Researcher: The target is a recombinase from Alcaligenaceae.

Target sequence: MKGRPVTVEQKRFHDQMASLGCIASWKDGFFDPMVSIHHIDGRTKPNAHWLVLPLSAGNHQHGTGAPGRIAVHPHKGQFEARYGKQMDLLRECIQMLLARGVDVPEAELEAAGMKKENPATAVTVLGAIQRYTEVY

Starting nanobody: QVQLQESGGGLVQPGGSLRLSCAASGLTSSNNAMSWYRQAPGKERELVATTATGGSYIQYADSVKGRFTISRDNAKNTVSLQMNSLKPEDTAVYYCNLLLFRPGVISKYWGQGTQVTVSS

Computed backbone of the complex, before any changes:
Amino acid sequence: MKGRPVTVEQKRFHDQMASLGCIASWKDGFFDPMVSIHHIDGRTKPNAHWLVLPLSAGNHQHGTGAPGRIAVHPHKGQFEARYGKQMDLLRECIQMLLARGVDVPEAELEAAGMKKENPATAVTVLGAIQRYTEVY
Amino acid sequence: QVQLQESGGGLVQPGGSLRLSCAASGLTSSNNAMSWYRQAPGKERELVATTATGGSYIQYADSVKGRFTISRDNAKNTVSLQMNSLKPEDTAVYYCNLLLFRPGVISKYWGQGTQVTVSS
């Protein structure tokens, strides 16, 4: 079955995800910038191109990288036992992008089950409340 | 209520050093990122450096790599920015930024800023 086409906004998001390096390698304590985009749940479902991870070859496909790497294909169970559930890794990647000041599309946040908190602010006559809750 | 307290700004000569500090209080989550941004007159606010809880994730703007060092004391929820080899183009108001991550919820807070001026 042919996958859904990638939009310009989704391509930009994939480029930002790739800039993080391999999320599994970060969990192993090192930076690996040589990644491909792994689709968590295939390419055909409505949010397919939002549900992605940046993975090195060895963490993406078994036998395509350094020896001893745990690859999500075909070893999903071992991968998740070592690195965490893929949706949790996605949210962690999004947190890293947000920490870098990257604008993460609302469609991506929604697909990942995340929302920006609405501001809850109060300003008194004396300026006693000078702090504002700002939602990104 | 979350509060951010910045300190350490001032006037220095080119080539000099400053150390900025930002203490966070009232945090409702241990999962967070603390960052330094800066804004020069007439320019947009830009990221300078960021770090997340645990300290394993650190990122710098290209313009400050090798000169600035971000560090974090998780026990005190305090982030510091050591700025060495300062240049006139580093002149800006520096802002502490806090991102709090709770399950499914993102909250963002800004400090009030501290002025750094690099001038002969």

Modeller: All structures and binding effects here are model predictions, not experimental findings.

Researcher: The first round is Gly104Asn, in the nanobody's CDR3. The glycine makes a backbone hydrogen bond with target Lys115. What happens?

Modeller: Predicted binding is weaker. Asparagine keeps that bond and rests against target Gly113, but the pose shifts, perhaps to accommodate the added side chain.

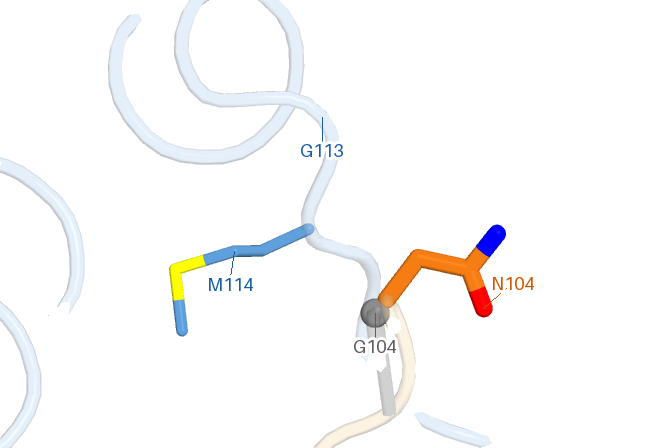
Gly104Asn beside target Gly113 and Met114, with the old residue gray, the new one orange and the target blue. Each close-up shows one of several predicted models, with close polar atoms joined by dashes; the discussion ignores those that don't recur across predictions.

Researcher: And Thr50Trp/Gly104Tyr/Ile106Tyr? Thr50 hydrogen-bonds to target Ala99, and Gly104 to Lys115. Ile106 touches target Leu98, Leu109 and Met114 and pairs backbones with Lys115 and Glu117.

Modeller: It is far less likely to bind, by the model, and no reliable pose emerges. Any of these bulkier rings might crowd the interface.

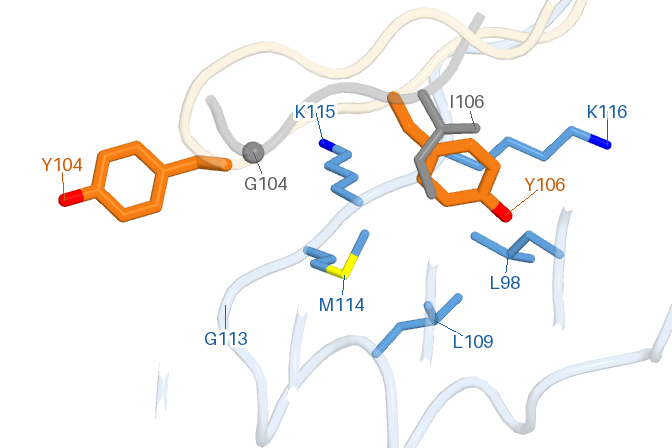
Ile106Tyr and Gly104Tyr near target Leu98, Leu109, Met114 and Lys115.

Researcher: What about Gln59Glu/Lys108Gln/Tyr109Gln? Gln59 in CDR2 hydrogen-bonds to target Arg100. In CDR3, Lys108 has no steady partner and Tyr109 grazes target Glu117.

Modeller: It comes out far behind in the prediction. Glu59 touches Arg100 without the hydrogen bond, despite their complementary charges. The pose shifts, and binder Asn31 loses its bond to target Gln95. No single swap can be blamed.

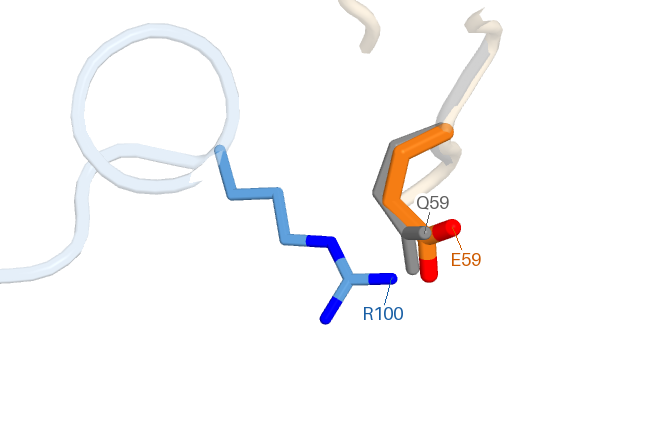
Gln59Glu beside target Arg100, with the old binder laid onto the new pose.

Researcher: Ala52Tyr changes a CDR2 residue with no lasting target contact. How does it fare?

Modeller: Predicted binding is stronger, making this the working design. In a shifted pose, tyrosine lies against target Glu92, Gln95 and Met96 and hydrogen-bonds to Gln95. It probably covers helix surface that alanine cannot reach. Binder Phe101 also gains contact with target Leu98, and binder Ile106 with target Tyr136.

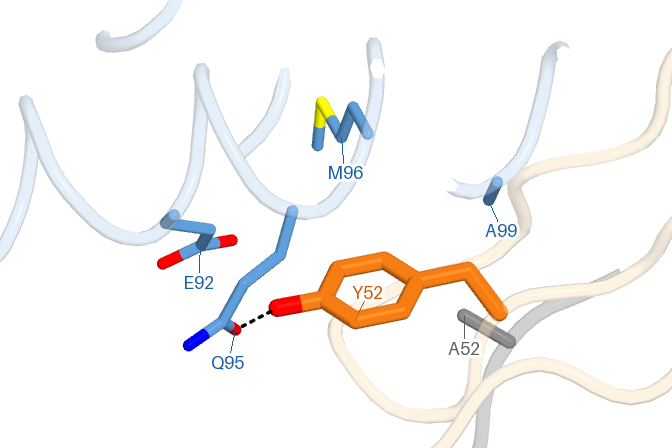
Ala52Tyr with target Glu92, Gln95, Met96 and Ala99.

Researcher: So Phe101, in CDR3, now touches target Gln95 and Leu98. What does Phe101Trp do?

Modeller: It is predicted to diminish binding sharply, leaving no dependable pose. The double ring may be too large for the space.

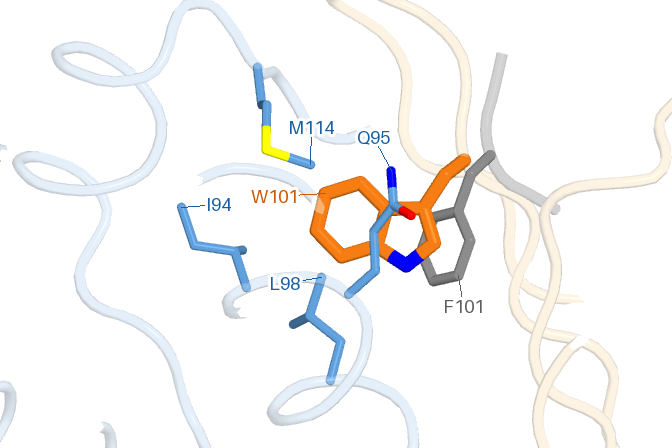
Phe101Trp laid onto the earlier pose, near target Ile94, Gln95, Leu98 and Met114.

Researcher: And Leu99Ser, where the CDR3 leucine sits against target Leu98?

Modeller: Predicted binding is much weaker. Serine makes no steady contact, and the nanobody sits differently. The hydrophobic contact between the leucines likely helps anchor it.

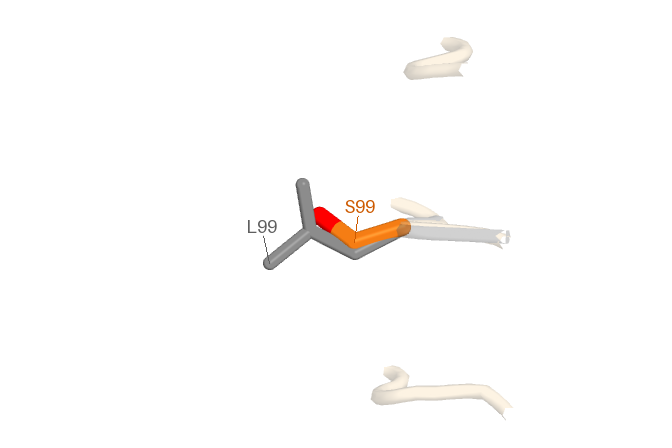
Leu99Ser, with the old binder laid onto the new pose and no target residue close enough to draw.

Researcher: Next is Tyr52Ala/Gly54Ser/Lys108Ser. Tyr52 covers target Glu92, Gln95 and Met96, and Gly54 brushes Glu92. Lys108 now touches target Tyr136 and pairs backbones with Glu134.

Modeller: This falls behind in the prediction. None of the replacements holds a contact, the pose shifts, and binder Phe101 and Ile106 lose some packing. That fits Tyr52 being useful, though the other swaps may contribute.

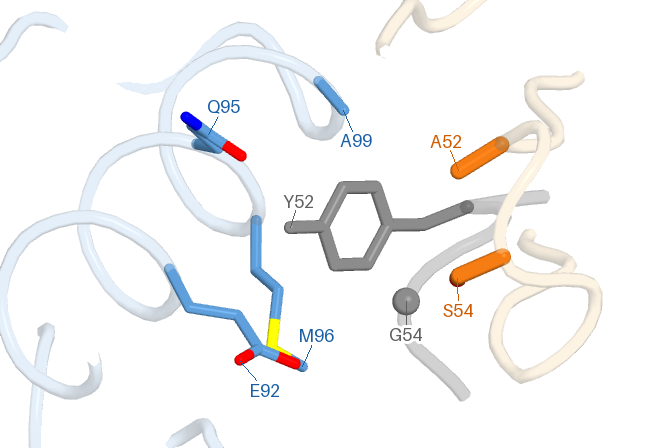
Tyr52Ala and Gly54Ser near target Glu92, Gln95, Met96 and Ala99.

Researcher: What of Ala33Gly/Tyr52Trp/Lys108Tyr? Ala33 in CDR1 meets target Ala99, while Tyr52 and Lys108 have the contacts just described.

Modeller: By the model, binding is far less likely. With no trustworthy pose, the contacts cannot say why.

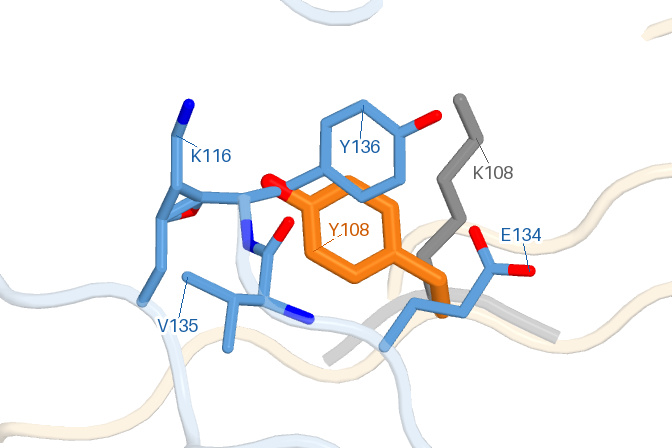
Lys108Tyr laid onto the earlier pose, near target Lys116, Glu134, Val135 and Tyr136.

Researcher: Phe101Leu puts a smaller side chain where the ring meets target Gln95 and Leu98. What follows?

Modeller: Much weaker predicted binding, with no settled pose. Hydrophobicity alone seems insufficient, and the flat ring may matter.

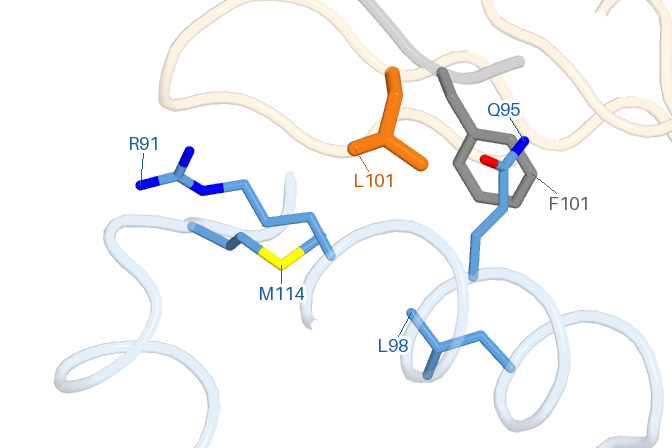
Phe101Leu with target Arg91, Gln95, Leu98 and Met114.

Researcher: And Phe101Tyr, adding a hydroxyl to the ring at that same contact?

Modeller: It too comes out far behind in the prediction, without a reliable pose. Taken together, the swaps here suggest a snug, nonpolar site that matches phenylalanine's shape.

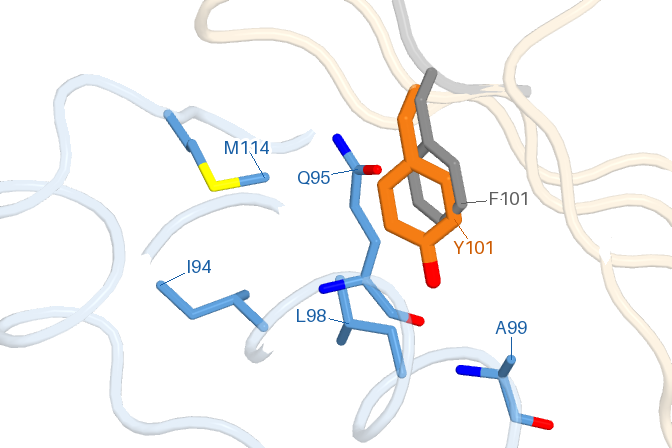
Phe101Tyr laid onto the earlier pose, near target Ile94, Gln95, Leu98 and Met114.

Researcher: How about Gly55Phe? This CDR2 glycine has no steady target contact.

Modeller: The swap is predicted to boost binding and joins the working design. The ring reaches target Ile23, Trp26, Lys27 and Met96, probably burying a largely hydrophobic patch between helices.

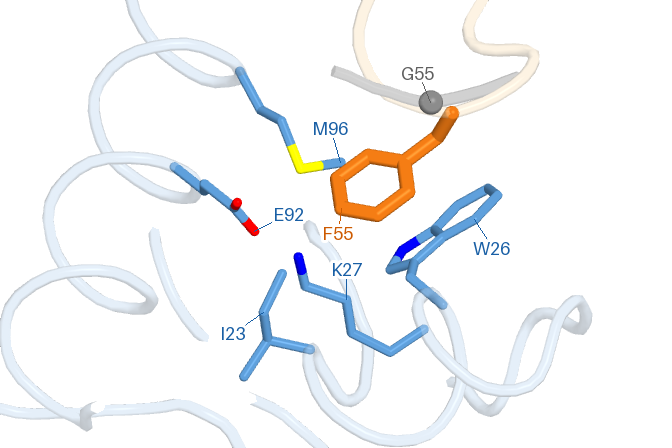
Gly55Phe with target Ile23, Trp26, Lys27, Glu92 and Met96.

Researcher: Nearby Thr53 also lacks a target partner. What does Thr53Gly do?

Modeller: Predicted binding is about the same. Glycine makes no lasting contact either, so this side chain seems to matter little. The working design keeps threonine.

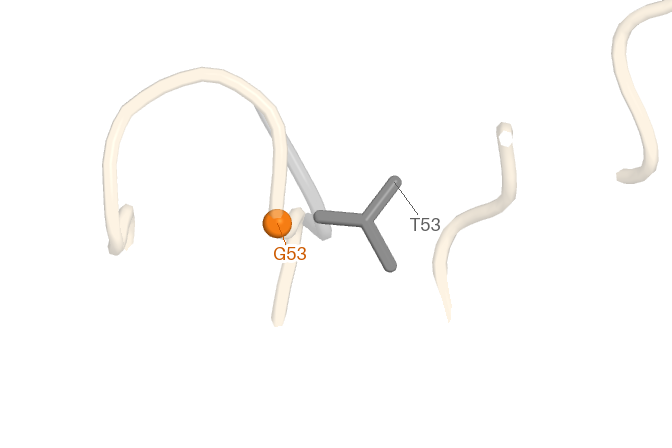
Thr53Gly, with no target residue close enough to draw.

Researcher: And Tyr57Asn? This CDR2 tyrosine lies against target Trp26, Met96 and Arg100, hydrogen-bonding to the arginine.

Modeller: It comes out roughly level in the prediction, and Tyr57 stays. Asparagine loses those contacts, but binder Ser56 picks up Trp26 and a hydrogen bond to Arg100, which may compensate.

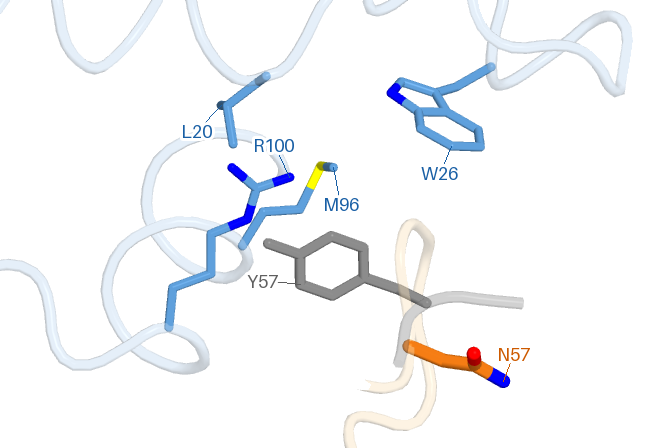
Tyr57Asn near target Leu20, Trp26, Met96 and Arg100.

Researcher: This round is Phe55Met/Tyr57Ile/Ile106Leu. Both rings touch target Trp26 and Met96, while Ile106 meets target Leu98, Met114 and Tyr136 alongside its backbone bonds.

Modeller: Predicted binding is far weaker, and the model cannot place the nanobody reliably. The replacements are all hydrophobic, so shape may be the problem, though at which position is unclear.

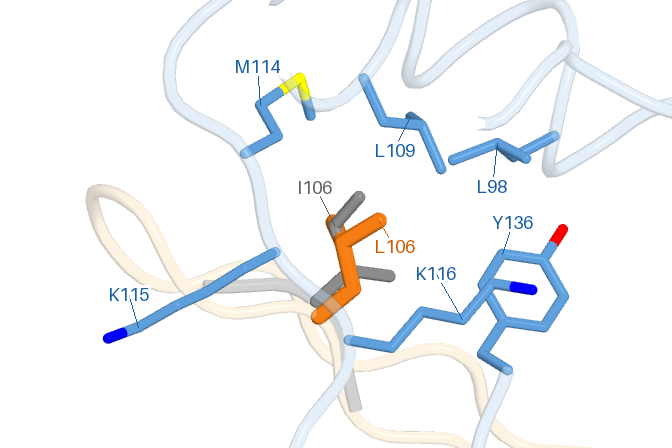
Ile106Leu near target Leu98, Leu109, Met114 and Tyr136.

Researcher: What about Asn31Thr/Gly54Pro/Phe55Leu? Asn31 in CDR1 hydrogen-bonds to target Gln95, Gly54 has no steady partner, and Phe55 covers target Ile23, Trp26, Lys27 and Met96.

Modeller: It comes out ahead in the prediction and becomes the working design. Thr31 only grazes Gln95, Pro54 holds no contact, and Leu55 keeps the patch except Ile23. These contacts don't explain the gain. Proline might stiffen CDR2, but its effect is not isolated.

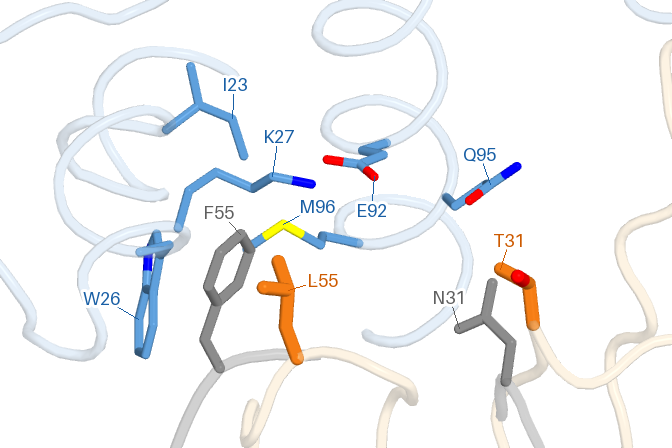
Phe55Leu and Asn31Thr near target Ile23, Trp26, Lys27, Gln95 and Met96.

Researcher: And Ala33Gly/Tyr57Val/Ser107Ala? Ala33 touches target Ala99, Tyr57 meets target Trp26, Met96 and Arg100, and Ser107 in CDR3 hydrogen-bonds to target Glu117.

Modeller: Together they are predicted to diminish binding. Gly33 hardly reaches Ala99, Val57 loses Arg100, and Ala107 touches Glu117 without bonding. These losses may outweigh gains elsewhere, including a bond from binder Gln59 to Arg100.

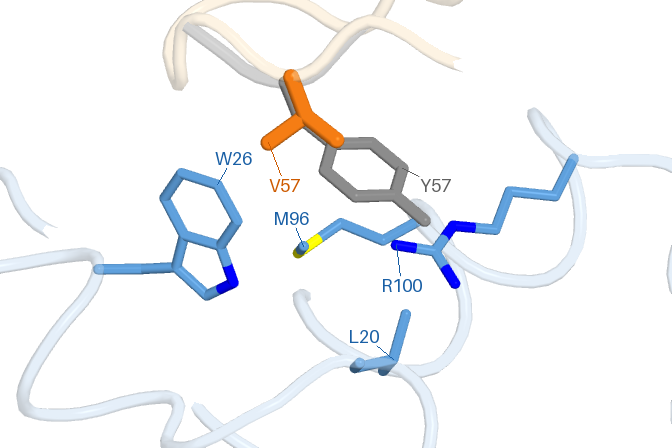
Tyr57Val with target Leu20, Trp26, Met96 and Arg100.

Researcher: Tyr52Glu replaces the residue that rests on target Gln95 and Met96 and hydrogen-bonds to Gln95. What is the result?

Modeller: Predicted binding is much weaker. Glutamate merely brushes Met96, and binder Leu55 loses target Lys27. Losing the ring probably hurts, and nearby target Glu92 may repel the new charge.

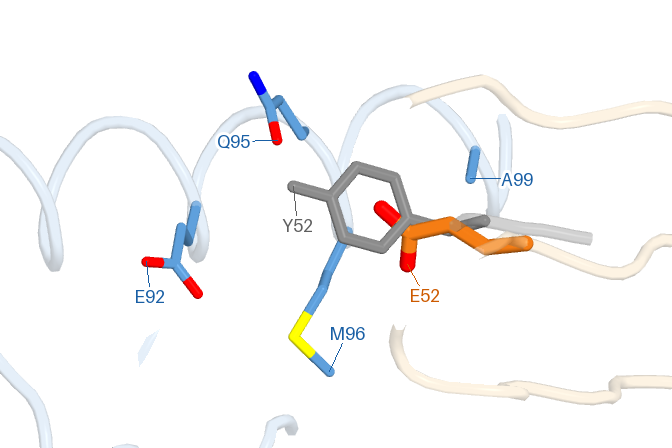
Tyr52Glu near target Glu92, Gln95, Met96 and Ala99.

Researcher: Which design is best overall?

Modeller: The one carrying Asn31Thr/Ala52Tyr/Gly54Pro/Gly55Leu. Its predicted binding is far stronger than the starting nanobody's, and its interface is modelled with confidence.

Final sequence: QVQLQESGGGLVQPGGSLRLSCAASGLTSSTNAMSWYRQAPGKERELVATTYTPLSYIQYADSVKGRFTISRDNAKNTVSLQMNSLKPEDTAVYYCNLLLFRPGVISKYWGQGTQVTVSS

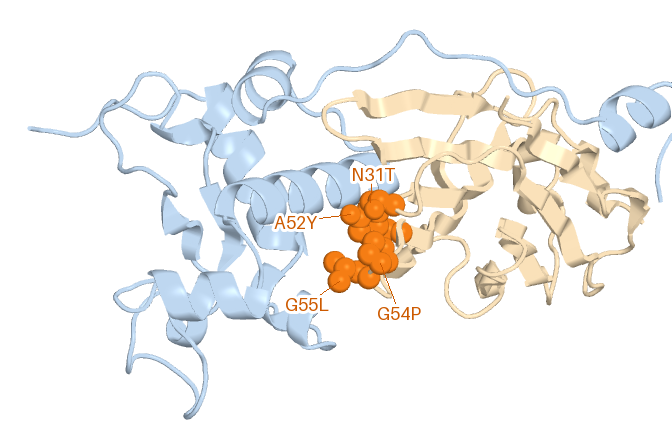
The final complex, with the target pale blue, the binder pale orange and side chains that differ from the start as orange spheres.

Researcher: What does this target want from a binder?

Modeller: The predictions favor covering its helices with well-fitted side chains: tyrosine at binder position 52 against target Gln95 and Met96, and leucine or phenylalanine at 55 against target Trp26, Lys27 and Met96. Binder Leu99, Phe101 and Ile106 gather around target Leu98, while binder Ala33 and Thr50 meet target Ala99. Binder Leu47, Tyr57 and Gln59 contact target Arg100, though Tyr57 appears replaceable.

Along the target's loop, they favor backbone pairing from binder Gly104 and Ile106, with a salt bridge from binder Arg102 and a hydrogen bond from Ser107 to target Glu117.

They argue against tryptophan, leucine or tyrosine at binder position 101, serine at 99, glutamate at 52 and asparagine at 104. Replacing Ile106 also looks risky, although that evidence comes only from combined swaps.